# Editing a nanobody against a YafQ family toxin

A helix-borne tryptophan offers its broad aromatic face at this site on the target, a bacterial YafQ family toxin from a type II toxin-antitoxin system.

Target: MMKIRFKKSFWKYYAKLTSKQRKAVDRAIVIFRKDPFSPKLRNHSLRGKLSDERSIVAGYDLRIIFREEGGYCLVIMITVGTHDEVYK

Starting nanobody: DVQLVESGGGLVQPGGSLRLSCAYSGSIDFLDVMDWYRQAPGKERELVAGIDLYDPDDADSTNYADSVKGRFTISRDSAKNTVYLQMNSLKPEDTAVYYCNARSRLSSLKPNYWGQGTQVTVSS

This is the structural model for those sequences.
Amino acid sequence: MMKIRFKKSFWKYYAKLTSKQRKAVDRAIVIFRKDPFSPKLRNHSLRGKLSDERSIVAGYDLRIIFREEGGYCLVIMITVGTHDEVYK
Amino acid sequence: DVQLVESGGGLVQPGGSLRLSCAYSGSIDFLDVMDWYRQAPGKERELVAGIDLYDPDDADSTNYADSVKGRFTISRDSAKNTVYLQMNSLKPEDTAVYYCNARSRLSSLKPNYWGQGTQVTVSS
Repeated sequence: MMKIRFKKSFWKYYAKLTSKQRKAVDRAIVIFRKDPFSPKLRNHSLRGKLSDERSIVAGYDLRIIFREEGGYCLVIMITVGTHDEVYK
Repeated sequence: DVQLVESGGGLVQPGGSLRLSCAYSGSIDFLDVMDWYRQAPGKERELVAGIDLYDPDDADSTNYADSVKGRFTISRDSAKNTVYLQMNSLKPEDTAVYYCNARSRLSSLKPNYWGQGTQVTVSS
């Protein structure tokens, strides 16, 4: 059973999103919970300095950065934002 | 299926203490806020204390109603899937049924789970 937890940084940026963006993020998380490898999410690893972090699409130009442990038994949602915001 | 079970209520004299427990089991999707509410006879249910849960490396955040600040402490034990409400210096005005509530901060999701309640009576 996948357990999803959120860092304070996730909620910090989530609160800055518009209502429309929050709905898209929420939908992405629901899809993720059901199948983290759904093609809609484009789940992929981040290379280089972020080697244990992964990214999913969470709406138009929106990304969620996360890490997982134990084959998705535990997922930590780290941050959310636009492409430019999350790759800085 | 989700279960929230409160315990620890009872009859206590003014100035006494009780510790309430809220044990949760089952698959609670996107649980990240646990709250204690109370309802006295003839009154509306009111928030008493809350705890915002974060990933293990971040500190949880707590909040309290003004009427209980300094007397009540909310805490959790993630190893036991339990949230506690330590109630000290109890007053007759604290008499109520106390309810545990679990919910998500995701704004378009509203999984909102309630326990059955536990009676707290403060009387001489």

All structures and binding outcomes here are computed, not measured. Numbering is sequential along each chain. Each trial edits the best design so far, called the reference. Residues belong to the binder unless marked as the target's.

## Trial 1: F30L, D58E

Q: F30 in CDR1 touches target I4, I29, V30 and R33; D58 in CDR2 hydrogen-bonds to the target's K8 backbone. Is this variant better, worse or the same?

A: Predicted better; both edits carry forward. L30 keeps target I4 and R33, E58 adds target K7, and D29 gains a backbone hydrogen bond with target I4. The loops may sit more snugly, though neither edit is isolated.

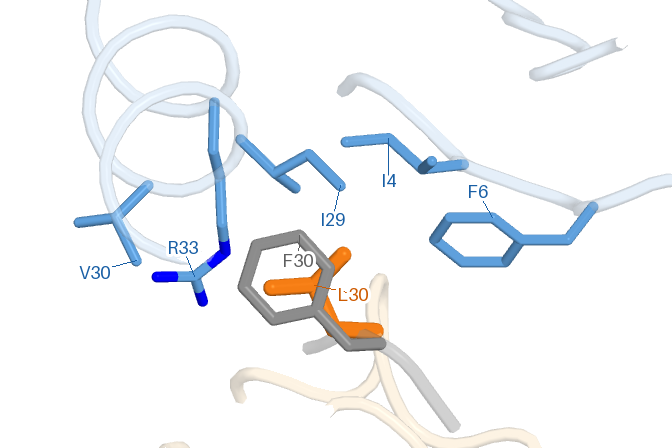
F30L (old side chain gray, new orange) beside target I4, I29, V30 and R33 (blue). Throughout, dashed lines are the polar contacts of just the one model drawn; some don't hold up in repeat predictions, and the text doesn't count them.

## Trial 2: L106F

Q: L106 in CDR3 nestles among target F6, W11, Y14, D26 and I29. What is the expected outcome?

A: Likely greatly impaired. F106 keeps those neighbors and adds target F10, but L30 loses target I4. The ring may be too bulky for this largely hydrophobic pocket.

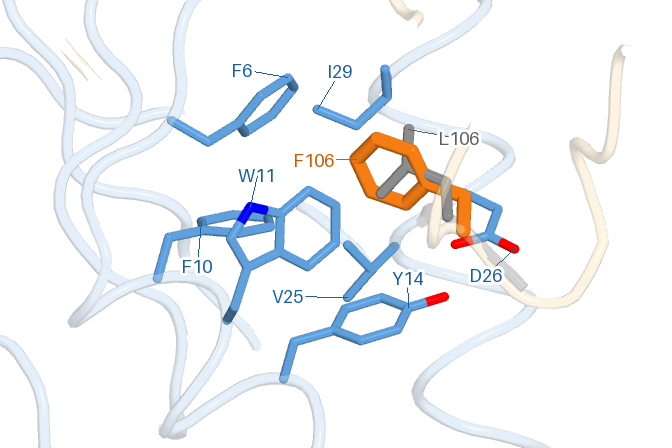
L106F among target F6, F10, W11 and Y14.

## Trial 3: D55S

Q: D55 in CDR2 pairs backbones with target F6, touches target I76 and salt-bridges to target K7 and R67. Does D55S outperform the reference?

A: Yes, in prediction, and it is kept. S55 retains the backbone bond, while D57 and E58 now form the salt bridges with target K7. A small, neutral residue may ease crowding among the loop's acids.

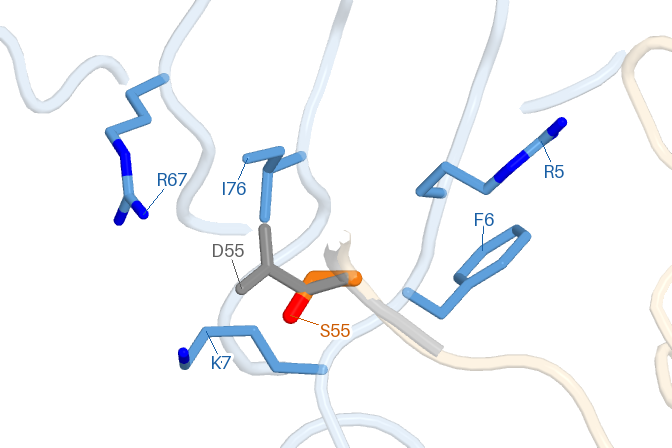
D55S beside target F6, K7, R67 and I76.

## Trial 4: D29F, S55L, R105P

Q: D29 in CDR1 salt-bridges to target R33, S55 pairs with target F6, and R105 in CDR3 rests on target W11. What effect is expected?

A: Binding is expected to diminish sharply. The binder cannot be reliably placed, so contacts offer no explanation.

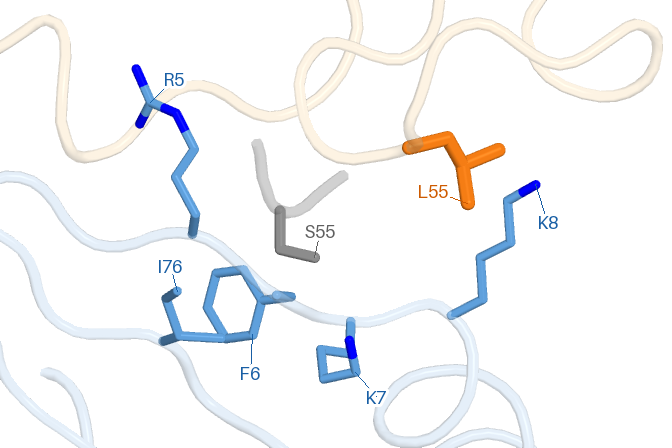
S55L overlaid on the reference pose, near target F6, K7 and I76.

## Trial 5: S55G, A59E, L106H

Q: The backbones of S55 and A59 in CDR2 bond to target F6 and K8, respectively; L106 fills the pocket. Are these edits deleterious?

A: Yes, severely, as modelled. The binder relocates, with H106 hydrogen-bonding to target R47. Polar histidine may suit the pocket poorly, but its effect is not isolated.

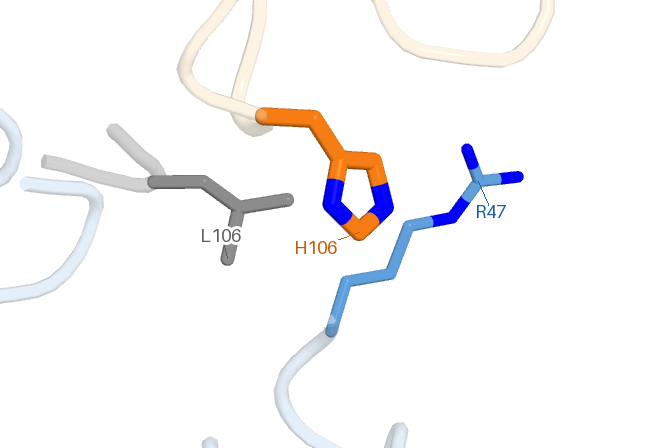
L106H in an overlay beside target R47.

## Trial 6: L106F, S108R

Q: L106 occupies the pocket, and nearby S108 hydrogen-bonds to target D26 through backbone and side chain. Is this variant predicted to bind less well than the reference?

A: Yes, its predicted binding is much weaker. In a different pose, F106 meets target H44 and R108 has no lasting partner. L106F is already costly alone, leaving arginine's share unclear.

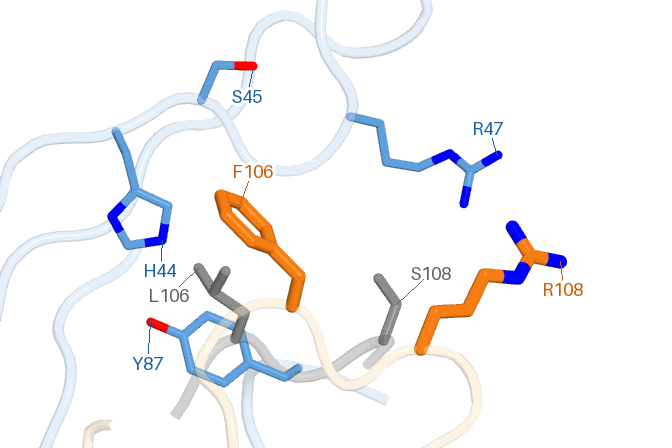
L106F and S108R in an overlay near target H44 and R47.

## Trial 7: S55M, D57E

Q: S55 lies along target F6, K7 and I76; D57 salt-bridges to target K7. Is this variant better, worse or the same?

A: Predicted far worse. M55 touches target R5 but loses the backbone bond, and neither E57 nor E58 salt-bridges to target K7. Longer side chains may unseat CDR2.

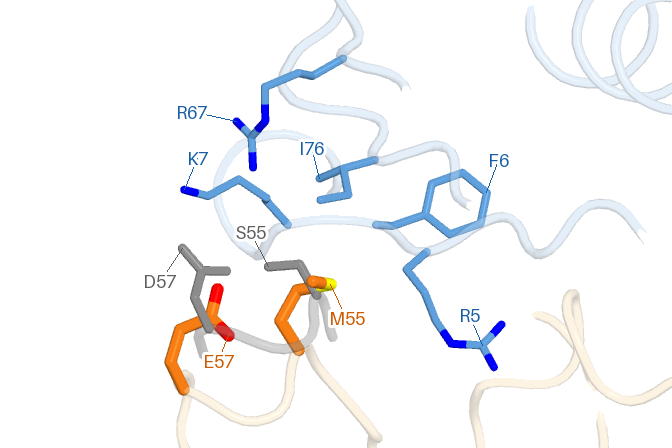
S55M and D57E near target R5, F6 and K7.

## Trial 8: D52E, L53I, P111L

Q: D52 and L53 in CDR2 and P111 in CDR3 make no consistent target contact. What outcome is expected?

A: Likely improved; all three edits enter the reference. I53 meets target R5 and L109 gains target D26, while E52 and L111 remain out of contact. Packing or loop shape may be responsible, but no single edit can be credited.

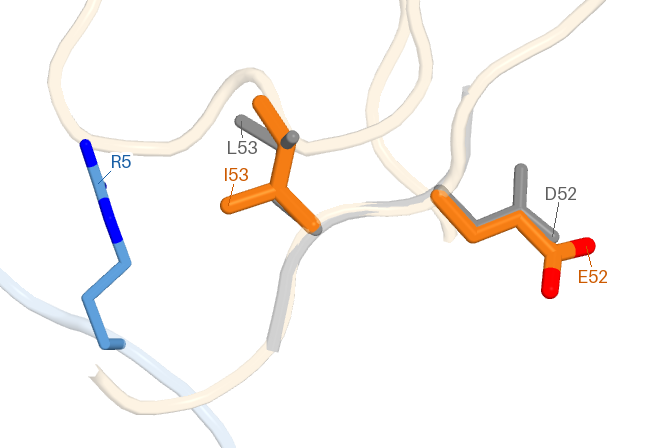
L53I and D52E with target R5.

## Trial 9: Y54H, S55Y, S107L

Q: Y54 in CDR2 touches target K8 and W11, S55 pairs with target F6, and S107 in CDR3 hydrogen-bonds to target Y14 and D26. Does this variant outperform the reference?

A: No, it is predicted to underperform badly. Despite new contacts with target R67 and R22, H54 loses target W11, L107 lacks the hydroxyl that bonds to target Y14, and the salt bridges to target K7 disappear. Any of these losses could matter.

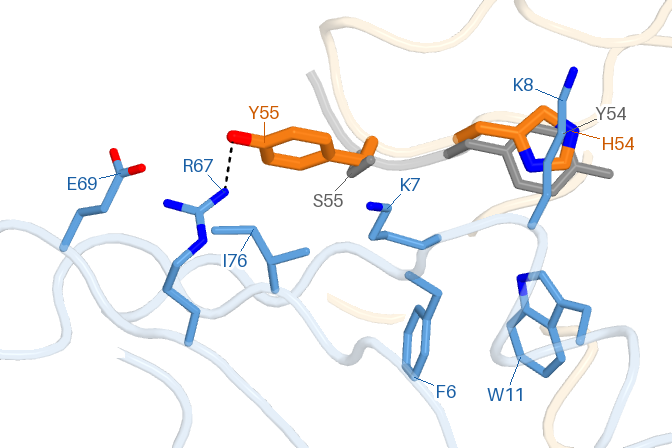
S55Y and Y54H near target K8, W11 and R67.

## Trial 10: Y54L, L106R

Q: Y54 and the pocket residue L106 both lean on target W11. What is the expected effect?

A: Binding is expected to diminish greatly. L54 loses target W11, and R106 loses target F6 and Y14. Reduced packing and a charge in nonpolar surroundings may both contribute.

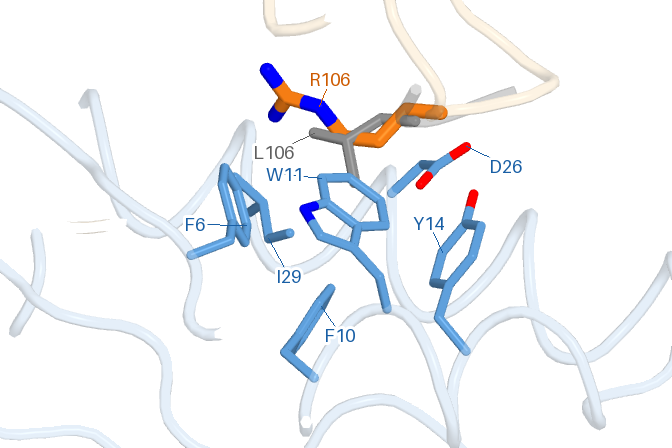
L106R near target W11, D26 and I29.

## Trial 11: S55E, L106K

Q: S55 follows the strand at target F6, and L106 sits in the pocket. Is this pair deleterious?

A: Yes, strongly, in prediction. E55 salt-bridges to target K7 in place of D57, and K106 loses target Y14. Burying lysine's charge is probably costly.

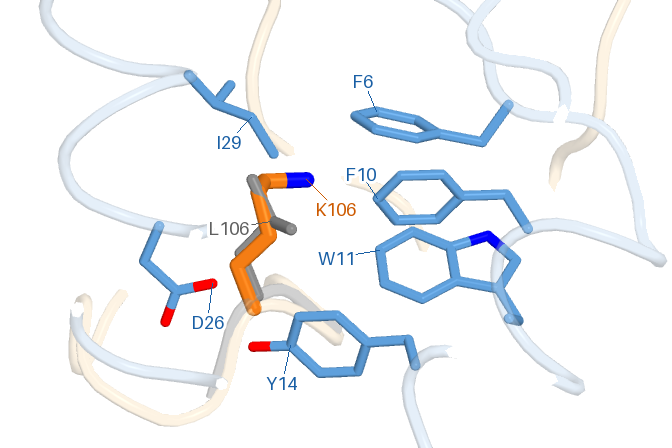
L106K among target F6, W11, Y14 and D26.

## Trial 12: L106K

Q: L106 touches the pocket's aromatic rings and also acidic target D26. With L106K alone, is the variant expected to bind less well than the reference?

A: Yes, its expected binding is far weaker, and no dependable pose emerges. This edit suffices by itself, suggesting that the nearby acid cannot compensate for burying a charge.

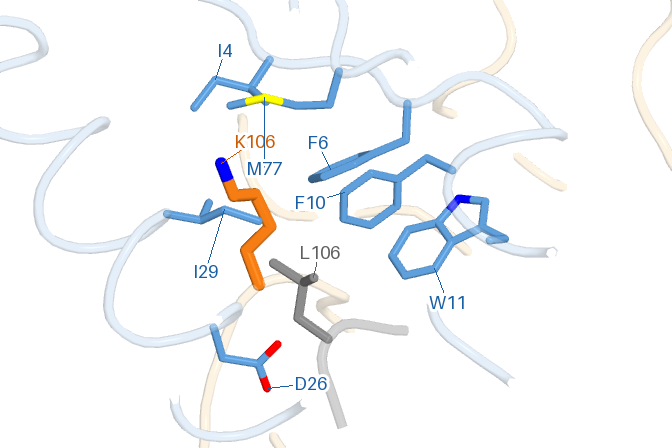
L106K overlaid on the reference pose, near target F6, W11 and D26.

## Trial 13: D29M

Q: D29 salt-bridges to target R33. Is D29M better, worse or the same?

A: Predicted about the same, so D29 stays. M29 lies against target M2 and R33, and this packing may offset the lost charge pair.

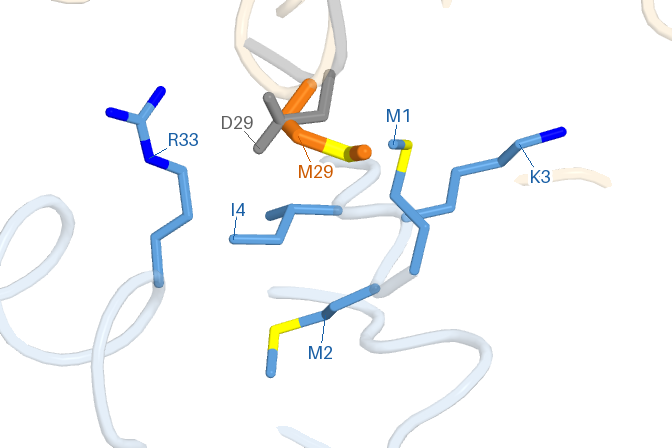
D29M beside target M2 and R33.

## Trial 14: L30D, S108T

Q: L30 touches target I4 and R33; S108 touches target K23 and bonds to target D26. What outcome is expected?

A: Likely impaired. T108 preserves serine's contacts, while D30 trades its packing for a salt bridge with target R33. That trade is the likelier cause, though it is not isolated.

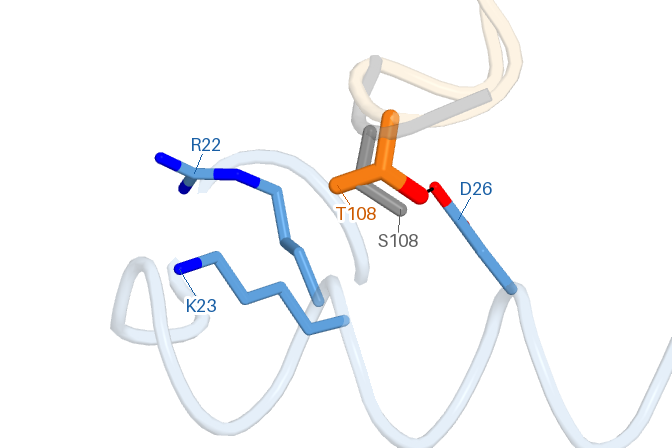
S108T beside target K23 and D26.

## Trial 15: D57E, L106H

Q: D57 pairs with the charge of target K7, and L106 fills the pocket. Does this variant outperform the reference?

A: No, it is predicted to fall far short. The pose shifts, H106 meets target T79, and the salt bridges to target K7 vanish. Both loops may lose their footing.

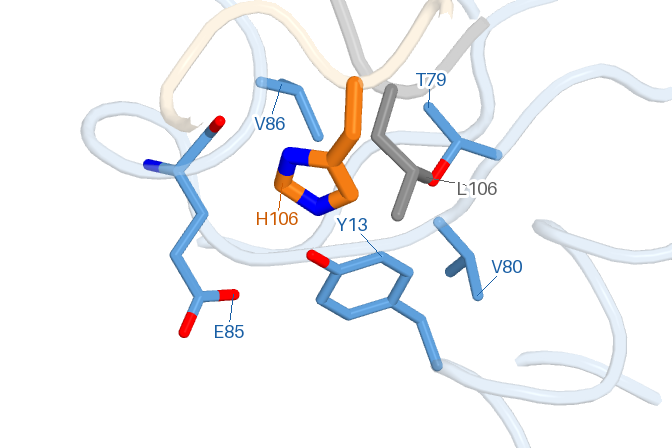
L106H in an overlay near target Y13 and T79.

## Trial 16: S55G

Q: S55 pairs backbones with target F6 and touches target K7 and I76. What effect is expected?

A: Little or none is expected, and S55 stays. G55 loses the packing but keeps the backbone bond, suggesting that this position works mainly through its main chain.

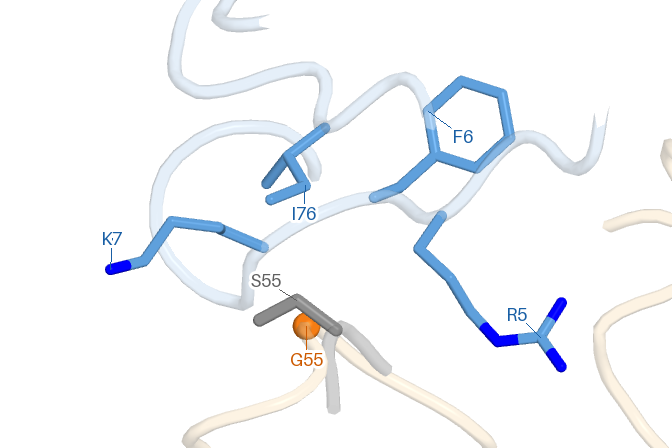
S55G beside target F6, K7 and I76.

## Trial 17: L30K, S108G

Q: L30 rests on target I4 and R33, while S108 bonds to target D26. Are these edits deleterious?

A: Yes, severely, as modelled. K30 moves to target Y13, and G108 to target E85 and K88. Repulsion from target R33 or loss of serine's hydroxyl could disfavor the original placement.

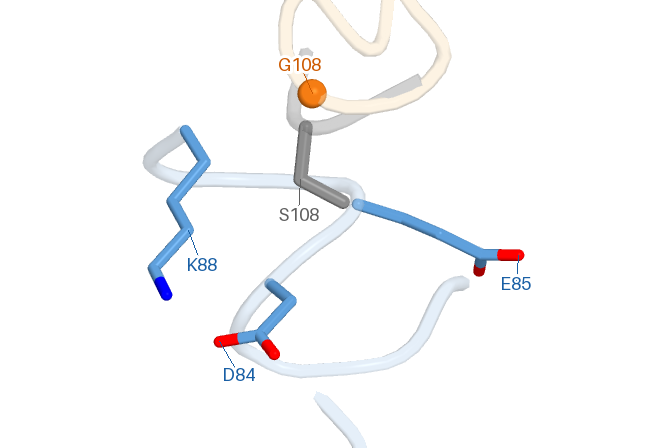
S108G in an overlay near target E85 and K88.

## What this target wants

The best design comes from trial 8 and carries F30L, D52E, L53I, D55S, D58E and P111L. Its predicted binding is far better than the starting design's.

Final sequence: DVQLVESGGGLVQPGGSLRLSCAYSGSIDLLDVMDWYRQAPGKERELVAGIEIYSPDEADSTNYADSVKGRFTISRDSAKNTVYLQMNSLKPEDTAVYYCNARSRLSSLKLNYWGQGTQVTVSS

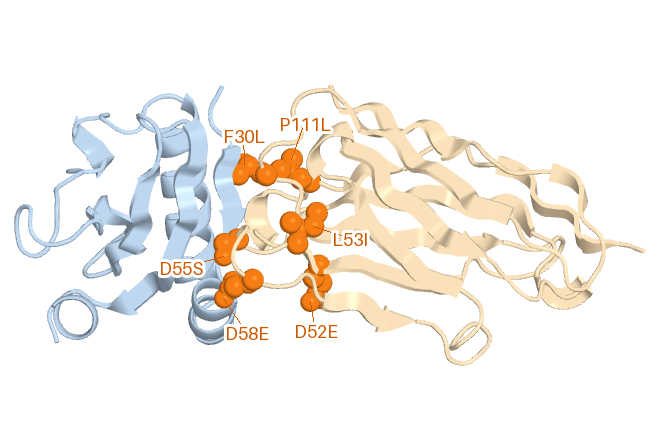
The final complex, with the target pale blue, the binder pale orange and changed side chains as orange spheres.

In CDR3, the predictions favor leucine at 106, in the pocket beside target W11. Phenylalanine and lysine are each very costly alone, and variants containing histidine or arginine there also fare badly. Serines at 107 and 108 supply hydrogen bonds to target Y14 and D26.

In CDR2, they favor a small, neutral residue at 55, serine or glycine, pairing backbones with target F6; every variant with a bulky residue there does poorly, though always alongside other edits. Around it, the best design places I53 on target R5, Y54 on target W11, and acidic D57 and E58 against target K7.

In CDR1, position 29 accepts aspartate or methionine, while 30 appears to prefer a nonpolar side chain to either charge. Above all, the predictions favor keeping rings and charges out of position 106.